# Changes to a minibinder against lumazine-binding protein

The target is a bacterial lumazine-binding protein.

Target sequence: MSTDPRFSEIVAALGLYFDGLYHSDTEKLGQLFHPQAIYACGTEGSLTHMTMDAYLPMVAKRPSPASRDEPRSDRILSIEFAGPVTAFARAECAIGPKRFTDLLSFIRLDGRWRLIAKVFHFDLEAQAA

Starting binder sequence: SLAELMAYLNGFVVSPDGRVYIEIPDGANQYNLDQEDLEKASPELKKAIEEMAKFKKEVKKAIQEGDEKAEELAEEFVERFEELAELIEKEAKQ

A model of the two together, with the target as the first chain:
């Protein structure tokens, strides 16, 4: 029996990521993000950078997409591996009118995949019904 | 709190194509202004939006650099954000 569990493990981690964002579930996100993870975006023409000590509490303070009954549009675009403990994924999701394209780097530490970098672009779309 | 300040920063966005999104952290009010909306806005509102965009960059830089004034600037951002929201709401009623 020969299977590669890395793919299904990353898919599961991305599921935690999407559900964590949709529900603003910072316990779930905190289990996934490494404490030293990078959050970075340049879409607005200047750097937005946060540590997890800033990012996770901010997520907890905003209204969740679930509280607004927003439709889900989560997508996994690709998953790539570099050896047994390093992965990279492209994903899409939305929060309100912000449509995110996330470039997500994972490392496997202590038997678990941890999200170590979230670098992303977003577009603002007209409010959809 | 820091979380509240960061939520306000995240709630004012100017996209590369010039669209402006403004979300009050309580979630009750949000404004999504396209270029046509901005062209119709009063000179006062246009100026306030431009000044907010510049100020957001200043606040973000101060936070990133650990500037001793960062907390003061972030608190001022919240005040200006609330004033901007009031101005938008006022013009929307006209």
């Amino acid at each position: 029996m020969s299977t590669d569990p890395r793919f299904s493990e990353i898919v599961a981690a991305l599921g935690l990521y999407f559900d964590g964002l949709y529900h603003s579930d910072t316990e779930k996100l905190g289990q996934l993000f490494h404490p030293q993870a990078i959050y970075a975006c340049g879409t607005e023409g200047s750097l937005t950078h946060m540590t997890m000590d800033a990012y996770l509490p901010m997520v907890a303070k905003r209204p969740s997409p679930a509280s607004r009954d927003e439709p889900r549009s989560d997508r996994i675009l690709s998953i790539e591996f570099a050896g047994p403990v390093t992965a990279f994924a492209r994903a899409e999701c939305a929060i309100g009118p912000k449509r995110f394209t996330d470039l997500l780097s994972f490392i496997r530490l202590d038997g678990r995949w941890r999200l170590i970098a979230k670098v992303f672009h977003f577009d603002l779309e007209a409010q959809a019904a | 709190s820091l979380a509240e300040l960061m939520a306000y920063l995240n709630g004012f966005v100017v996209s590369p194509d010039g669209r402006v999104y403004i979300e009050i952290p309580d979630g009750a009010n949000q404004y999504n202004l396209d270029q046509e909306d901005l062209e119709k806005a009063s000179p006062e509102l246009k100026k306030a939006i431009e000044e907010m965009a510049k100020f957001k960059k200043e606040v973000k830089k101060a936070i990133q650099e650990g500037d001793e004034k960062a907390e003061e600037l972030a608190e001022e951002f919240v005040e200006r954000f609330e004033e901007l929201a009031e101005l938008i709401e006022k013009e929307a009623k006209q």

Every structure and binding effect described here was computed, not measured.

## Round 1: methionine 6 to tyrosine and glycine 27 to alanine

Met6, in the binder's first helix, packed against the target's Met50 and Met58, while Gly27, in a loop, grazed target Pro63 and Arg68. The binder carrying both changes was predicted to fall far short of the starting design, which remained the working design.

No reliable placement on the target emerged. A rigid tyrosine may fit poorly against the methionines, or the loop may need glycine's flexibility; the pairing left this open.

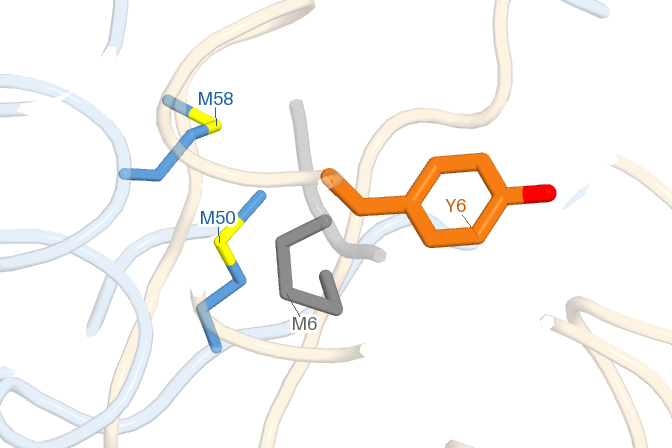
Methionine 6 to tyrosine, overlaid on the earlier pose near Met50 and Met58, with the old side chain gray, the new one orange and target residues blue. The close-ups each come from a single predicted structure, whose polar contacts are dashed; a bond that most other predictions lack is treated as absent in the text.

## Round 2: serine 15 to phenylalanine

Ser15, on the binder's first strand, rested against target Leu124. The phenylalanine variant performed on par with the working design in the predictions and was not kept.

The ring reached target Thr43, Phe122 and Asp123 as well, and binder Arg19 gained a salt bridge to Asp123. However, binder Val13 and Arg19 lost their packing on Leu124, among other shifts, so gains and losses probably cancelled.

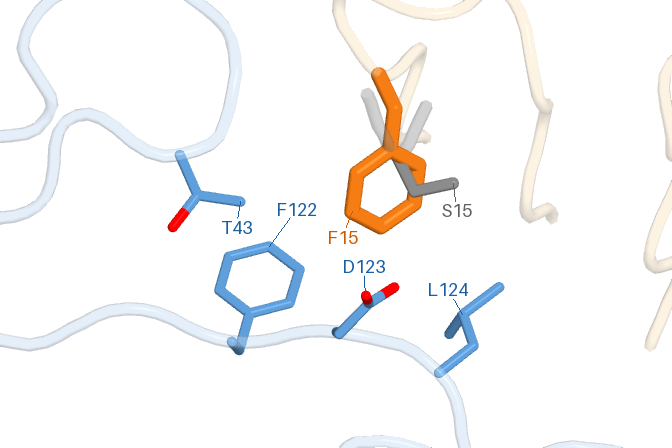
Serine 15 to phenylalanine, with target Thr43, Phe122, Asp123 and Leu124.

## Round 3: glutamate 23 to tryptophan

Glu23, on the binder's second strand, formed a salt bridge with target Arg68. The tryptophan variant was predicted to bind less tightly than the working design and was dropped.

Its position on the target was uncertain. Tryptophan can stack on arginine but cannot balance its charge, which may have mattered more.

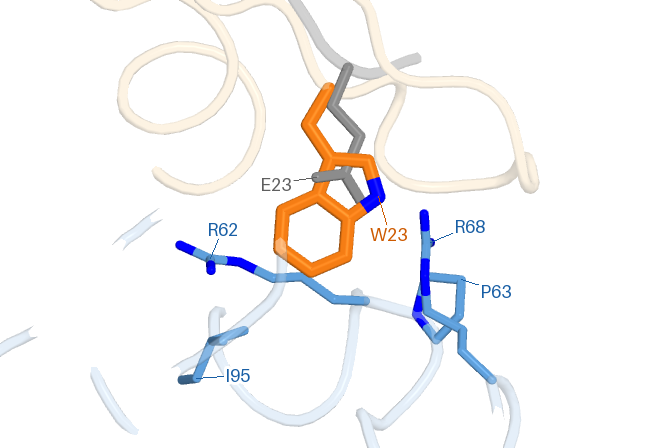
Glutamate 23 to tryptophan, with target Arg62, Pro63, Arg68 and Ile95.

## Round 4: glutamate 23 to proline

The same binder glutamate, the partner of target Arg68, next became proline. Predicted affinity decreased, and Glu23 stayed.

Again the model found no convincing pose. Proline tends to disrupt strands, but similar results from such different replacements pointed to the lost negative charge as a shared cause.

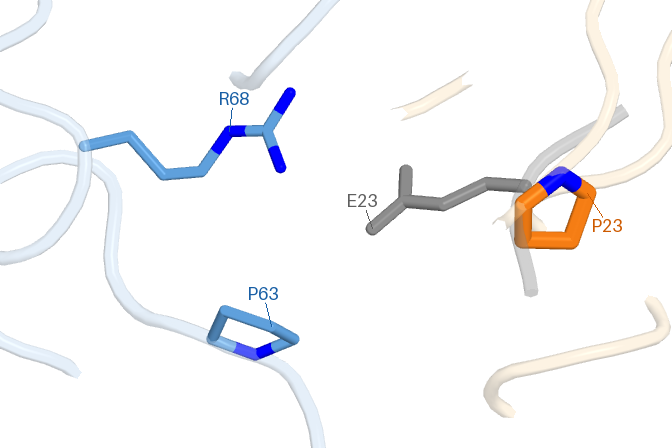
Glutamate 23 to proline, with target Pro63 and Arg68.

## Round 5: lysine 57 to arginine

Lys57, in the binder's third helix, only brushed target Glu44 and Ser46. The binder carrying arginine was predicted to match the working design, so lysine was retained.

Arginine packed against Ser46 but formed no salt bridge. Preserving the charge at a marginal contact apparently altered little.

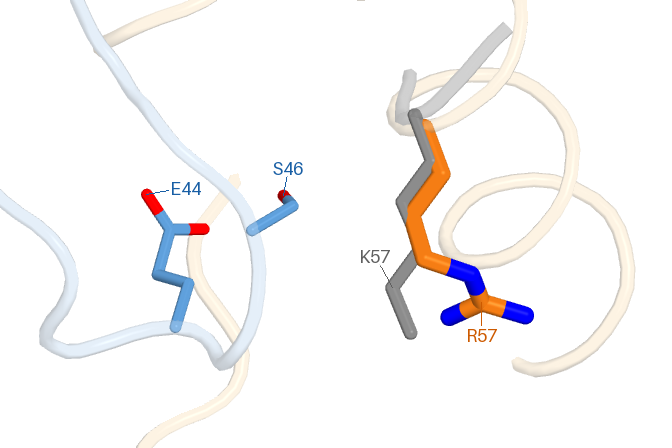
Lysine 57 to arginine, with target Glu44 and Ser46.

## Round 6: alanine 3 to valine and arginine 19 to tyrosine

Ala3, in the binder's first helix, sat against target Pro57 and Lys61, and Arg19, on its second strand, lay on target Leu124. This variant performed worse than the working design in the predictions and was set aside.

It had no dependable pose. Branched valine might crowd the facing target helix, or tyrosine might lack the flexibility needed beside Leu124, but neither was tested alone.

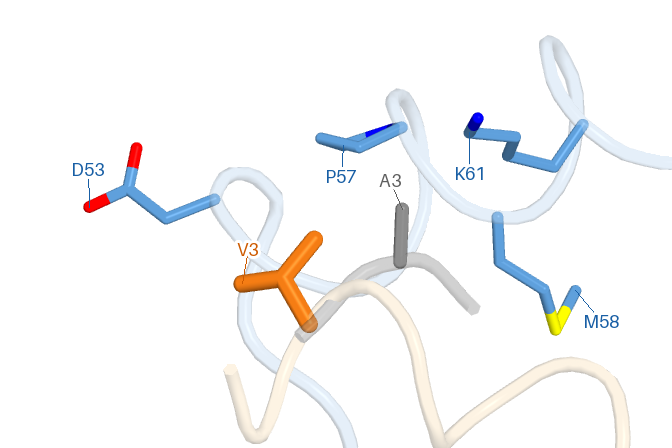
Alanine 3 to valine, overlaid on the earlier pose near target Asp53, Pro57, Met58 and Lys61.

## Round 7: tyrosine 21 to methionine and glutamate 23 to lysine

On the binder's second strand, Tyr21 packed against target Pro97, Lys98 and Leu124, while Glu23 paired with target Arg68. The modelled complex bound far less tightly than the working design's, and both changes were discarded.

The binder could not be placed with confidence. Lysine facing Arg68 would turn attraction into repulsion, consistent with the earlier results at position 23, although losing the tyrosine could also have contributed.

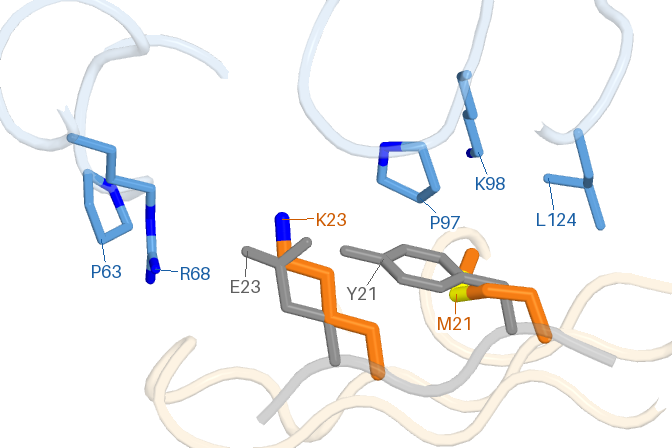
Tyrosine 21 to methionine and glutamate 23 to lysine, with target Pro63, Arg68, Pro97, Lys98 and Leu124.

## Round 8: glutamine 30 to proline

Gln30, on the binder's third strand, made only glancing contact with target Arg68 and Pro97. With proline, computed affinity fell sharply, and the change was abandoned.

No trustworthy pose was found. Such faint contacts hardly explained the loss; more likely, proline's constrained backbone and missing amide hydrogen distorted the binder's sheet.

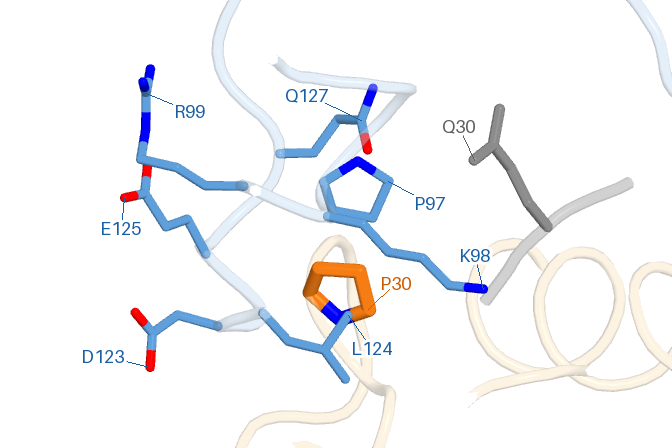
Glutamine 30 to proline, overlaid on the earlier pose near target Pro97, Lys98, Arg99 and the stretch around Leu124.

## Round 9: glutamate 4 to aspartate and asparagine 32 to phenylalanine

Glu4, in the binder's first helix, scarcely reached target Lys61. Asn32, on its third strand, hydrogen-bonded to the backbone of target Glu125. The binder carrying both changes was predicted to outperform the working design and replaced it.

Asp4 formed a salt bridge with Lys61, and Phe32 spread across target Pro97, Leu124, Glu125 and Ala126. Binder Val14 also gained a backbone hydrogen bond to target Glu44, and binder Arg19 bonded to the Leu124 backbone. A better-placed charge and a ring covering nonpolar surface could each have helped, and their shares could not be separated.

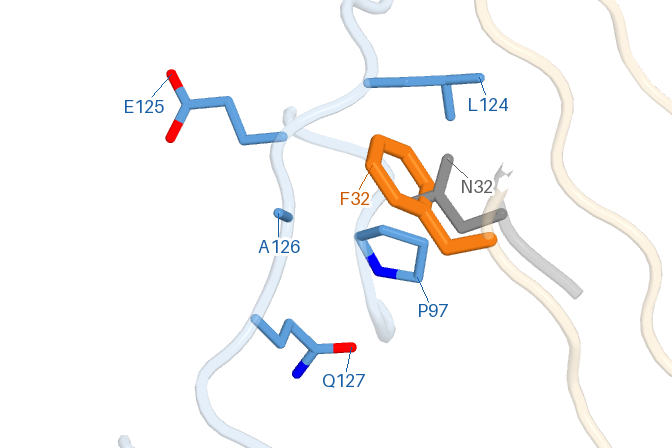
Asparagine 32 to phenylalanine, with target Pro97, Leu124, Glu125, Ala126 and Gln127.

## Round 10: arginine 19 to lysine

Binder Arg19 now both packed on target Leu124 and hydrogen-bonded to its backbone. The lysine variant performed better in the predictions and became the working design.

Lysine made the same contacts, so they did not explain the gain. Its smaller tip may simply have fitted more easily.

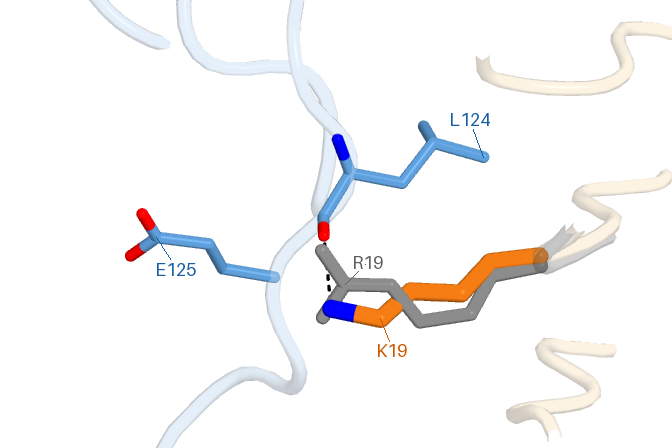
Arginine 19 to lysine, with target Leu124 and Glu125.

## Round 11: valine 14 to isoleucine

Val14, on the binder's first strand, held target Glu44 through a backbone hydrogen bond. The isoleucine variant was predicted to bind about as tightly as the working design and was not adopted.

The bond persisted. Because it came from the main chain, one strand-favoring side chain probably served as well as the other.

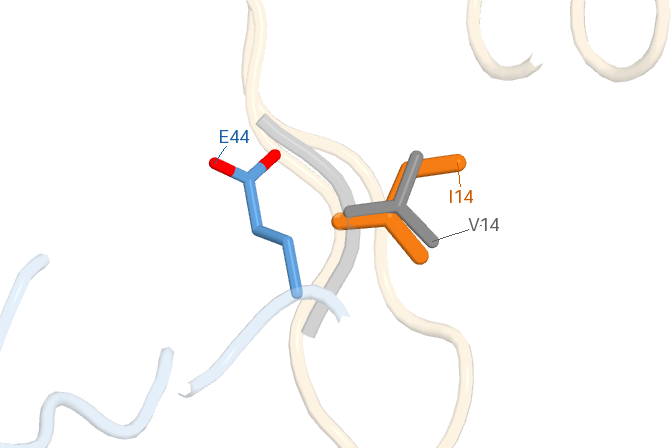
Valine 14 to isoleucine, with target Glu44.

## Round 12: tyrosine 21 to alanine

Binder Tyr21 still lay across target Pro97, Lys98 and Leu124. With alanine, predicted affinity held, and the working design kept its tyrosine.

Alanine touched Pro97 and Leu124 but not Lys98, and binder Phe32 lost contact with Pro97. The tyrosine ring thus seemed dispensable, at least in this design. That cast further suspicion on the charge reversal in round 7, without proving it responsible.

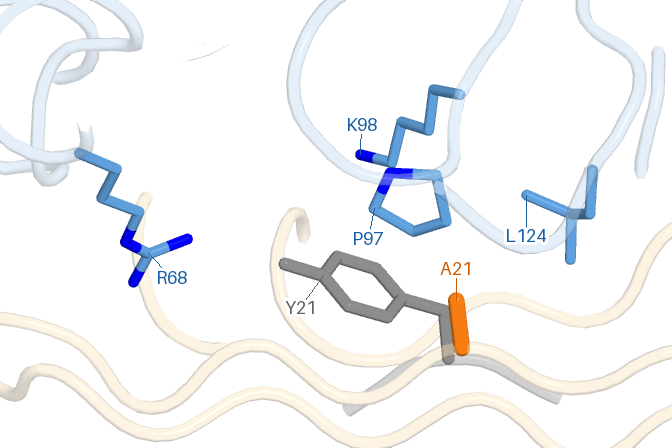
Tyrosine 21 to alanine, with target Arg68, Pro97, Lys98 and Leu124.

## Round 13: lysine 19 to arginine and lysine 60 to histidine

Binder Lys19 packed on target Leu124 and bonded to its backbone, while Lys60, in the binder's third helix, hydrogen-bonded to target Ser46 and Thr48. The binder carrying both changes was predicted to underperform the working design by a wide margin, so both lysines stayed.

Arg19 preserved the Leu124 contacts, whereas His60 merely packed on Thr48, without the hydrogen bonds. Undoing round 10 probably cost something, and the shorter, largely uncharged histidine may have added to the loss.

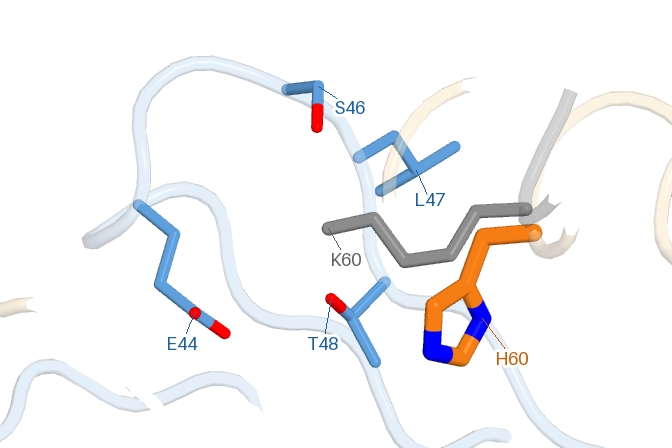
Lysine 60 to histidine, with target Glu44, Ser46, Leu47 and Thr48.

## Round 14: valine 13 to serine

Val13, on the binder's first strand, packed among target Glu44, Lys98, Phe122 and Leu124. The serine variant performed better than the working design in the predictions and was carried forward.

Serine touched less of the target, but it stayed against Phe122 and hydrogen-bonded to Lys98. With charged groups so close, a small hydroxyl plausibly suited the site better than a purely nonpolar side chain.

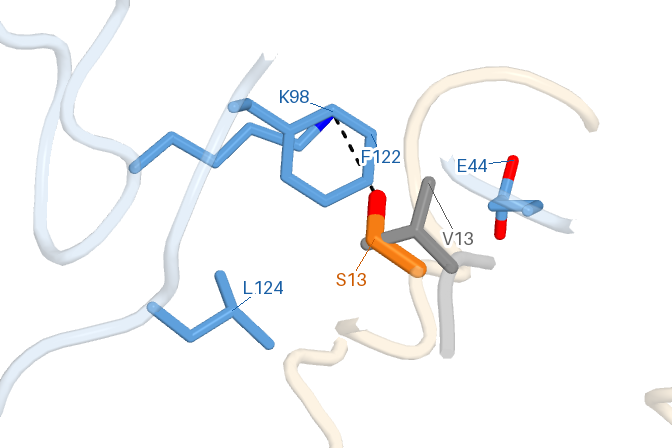
Valine 13 to serine, with target Glu44, Lys98, Phe122 and Leu124.

## Round 15: lysine 56 to arginine

Lys56, in the binder's third helix, formed a salt bridge with target Glu44. The arginine variant was predicted to bind less tightly than the working design and was dropped.

The salt bridge survived, and binder Gln30 even gained a hydrogen bond to target Arg68. The contacts therefore did not account for the decline.

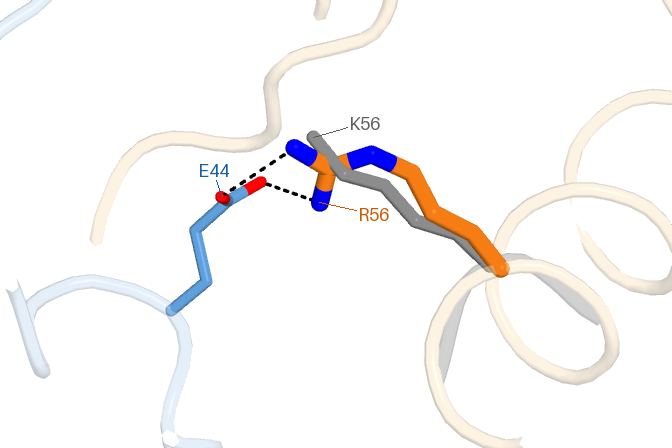
Lysine 56 to arginine, with target Glu44.

## Round 16: phenylalanine 32 to tyrosine

Binder Phe32 covered target Pro97, Leu124, Glu125 and Ala126. Computed affinity held with tyrosine, and phenylalanine remained in place.

Tyrosine covered the same residues, although binder Asn10 lost its backbone hydrogen bond to target Lys98. The shared ring probably did the work, with no net benefit from the hydroxyl.

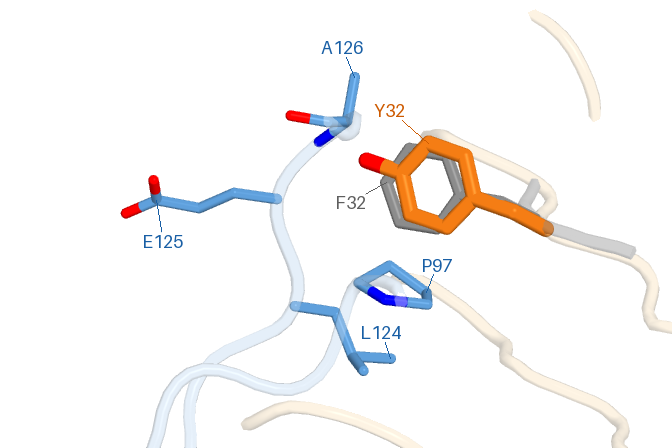
Phenylalanine 32 to tyrosine, with target Pro97, Leu124, Glu125 and Ala126.

## Round 17: proline 25 to asparagine

Pro25, in a binder loop, lightly touched target Lys61 and Pro63. The binder carrying asparagine was predicted to underperform the working design and was not kept.

Asn25 made no consistent target contact. Binder Glu23 switched its salt bridge from target Arg68 to Arg62, and binder Ala3 lost its packing on Lys61. Proline's rigidity may have been holding these parts of the binder in position.

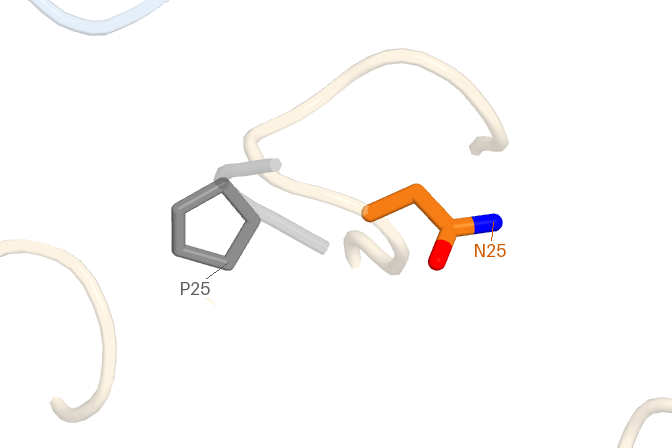
Proline 25 to asparagine, with the old binder overlaid on the new pose and no target residue near enough to draw.

## The final design

The best design was the one from round 14. It carried glutamate 4 to aspartate, valine 13 to serine, arginine 19 to lysine and asparagine 32 to phenylalanine. It was predicted to bind far better than the starting design, with a confidently modelled interface.

Final binder sequence: SLADLMAYLNGFSVSPDGKVYIEIPDGANQYFLDQEDLEKASPELKKAIEEMAKFKKEVKKAIQEGDEKAEELAEEFVERFEELAELIEKEAKQ

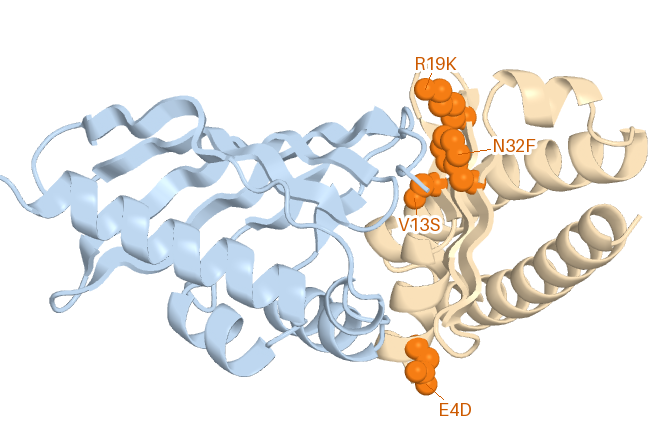
The final complex, with the target pale blue, the binder pale orange and the changed side chains as orange spheres.

## What this target wants from a binder

The predictions favor covering the target's Pro97 and Leu124 region with an aromatic ring at binder position 32, either phenylalanine or tyrosine. Nearby, they prefer lysine to arginine at 19 and a small hydrogen-bonding serine at 13, facing target Lys98. Binder positions 14, 15, 21 and 57 tolerated the replacements tried on their own.

They also favor complementary charges: binder Glu23 against target Arg68, Lys56 against Glu44, and Lys60 reaching Glu44, Ser46 and Thr48. The evidence for Lys60, like that for Asp4 against target Lys61, came only from paired changes. The same caution applies to keeping the binder's small Ala3 and flexible Met6 against the target's Pro57 and Met58 helix.

The predictions argue against removing the acid at 23, using arginine at 56, putting proline into the strand at 30 or taking it out of the loop at 25. They favor well-matched chemistry and a preserved backbone over simply touching more of the target.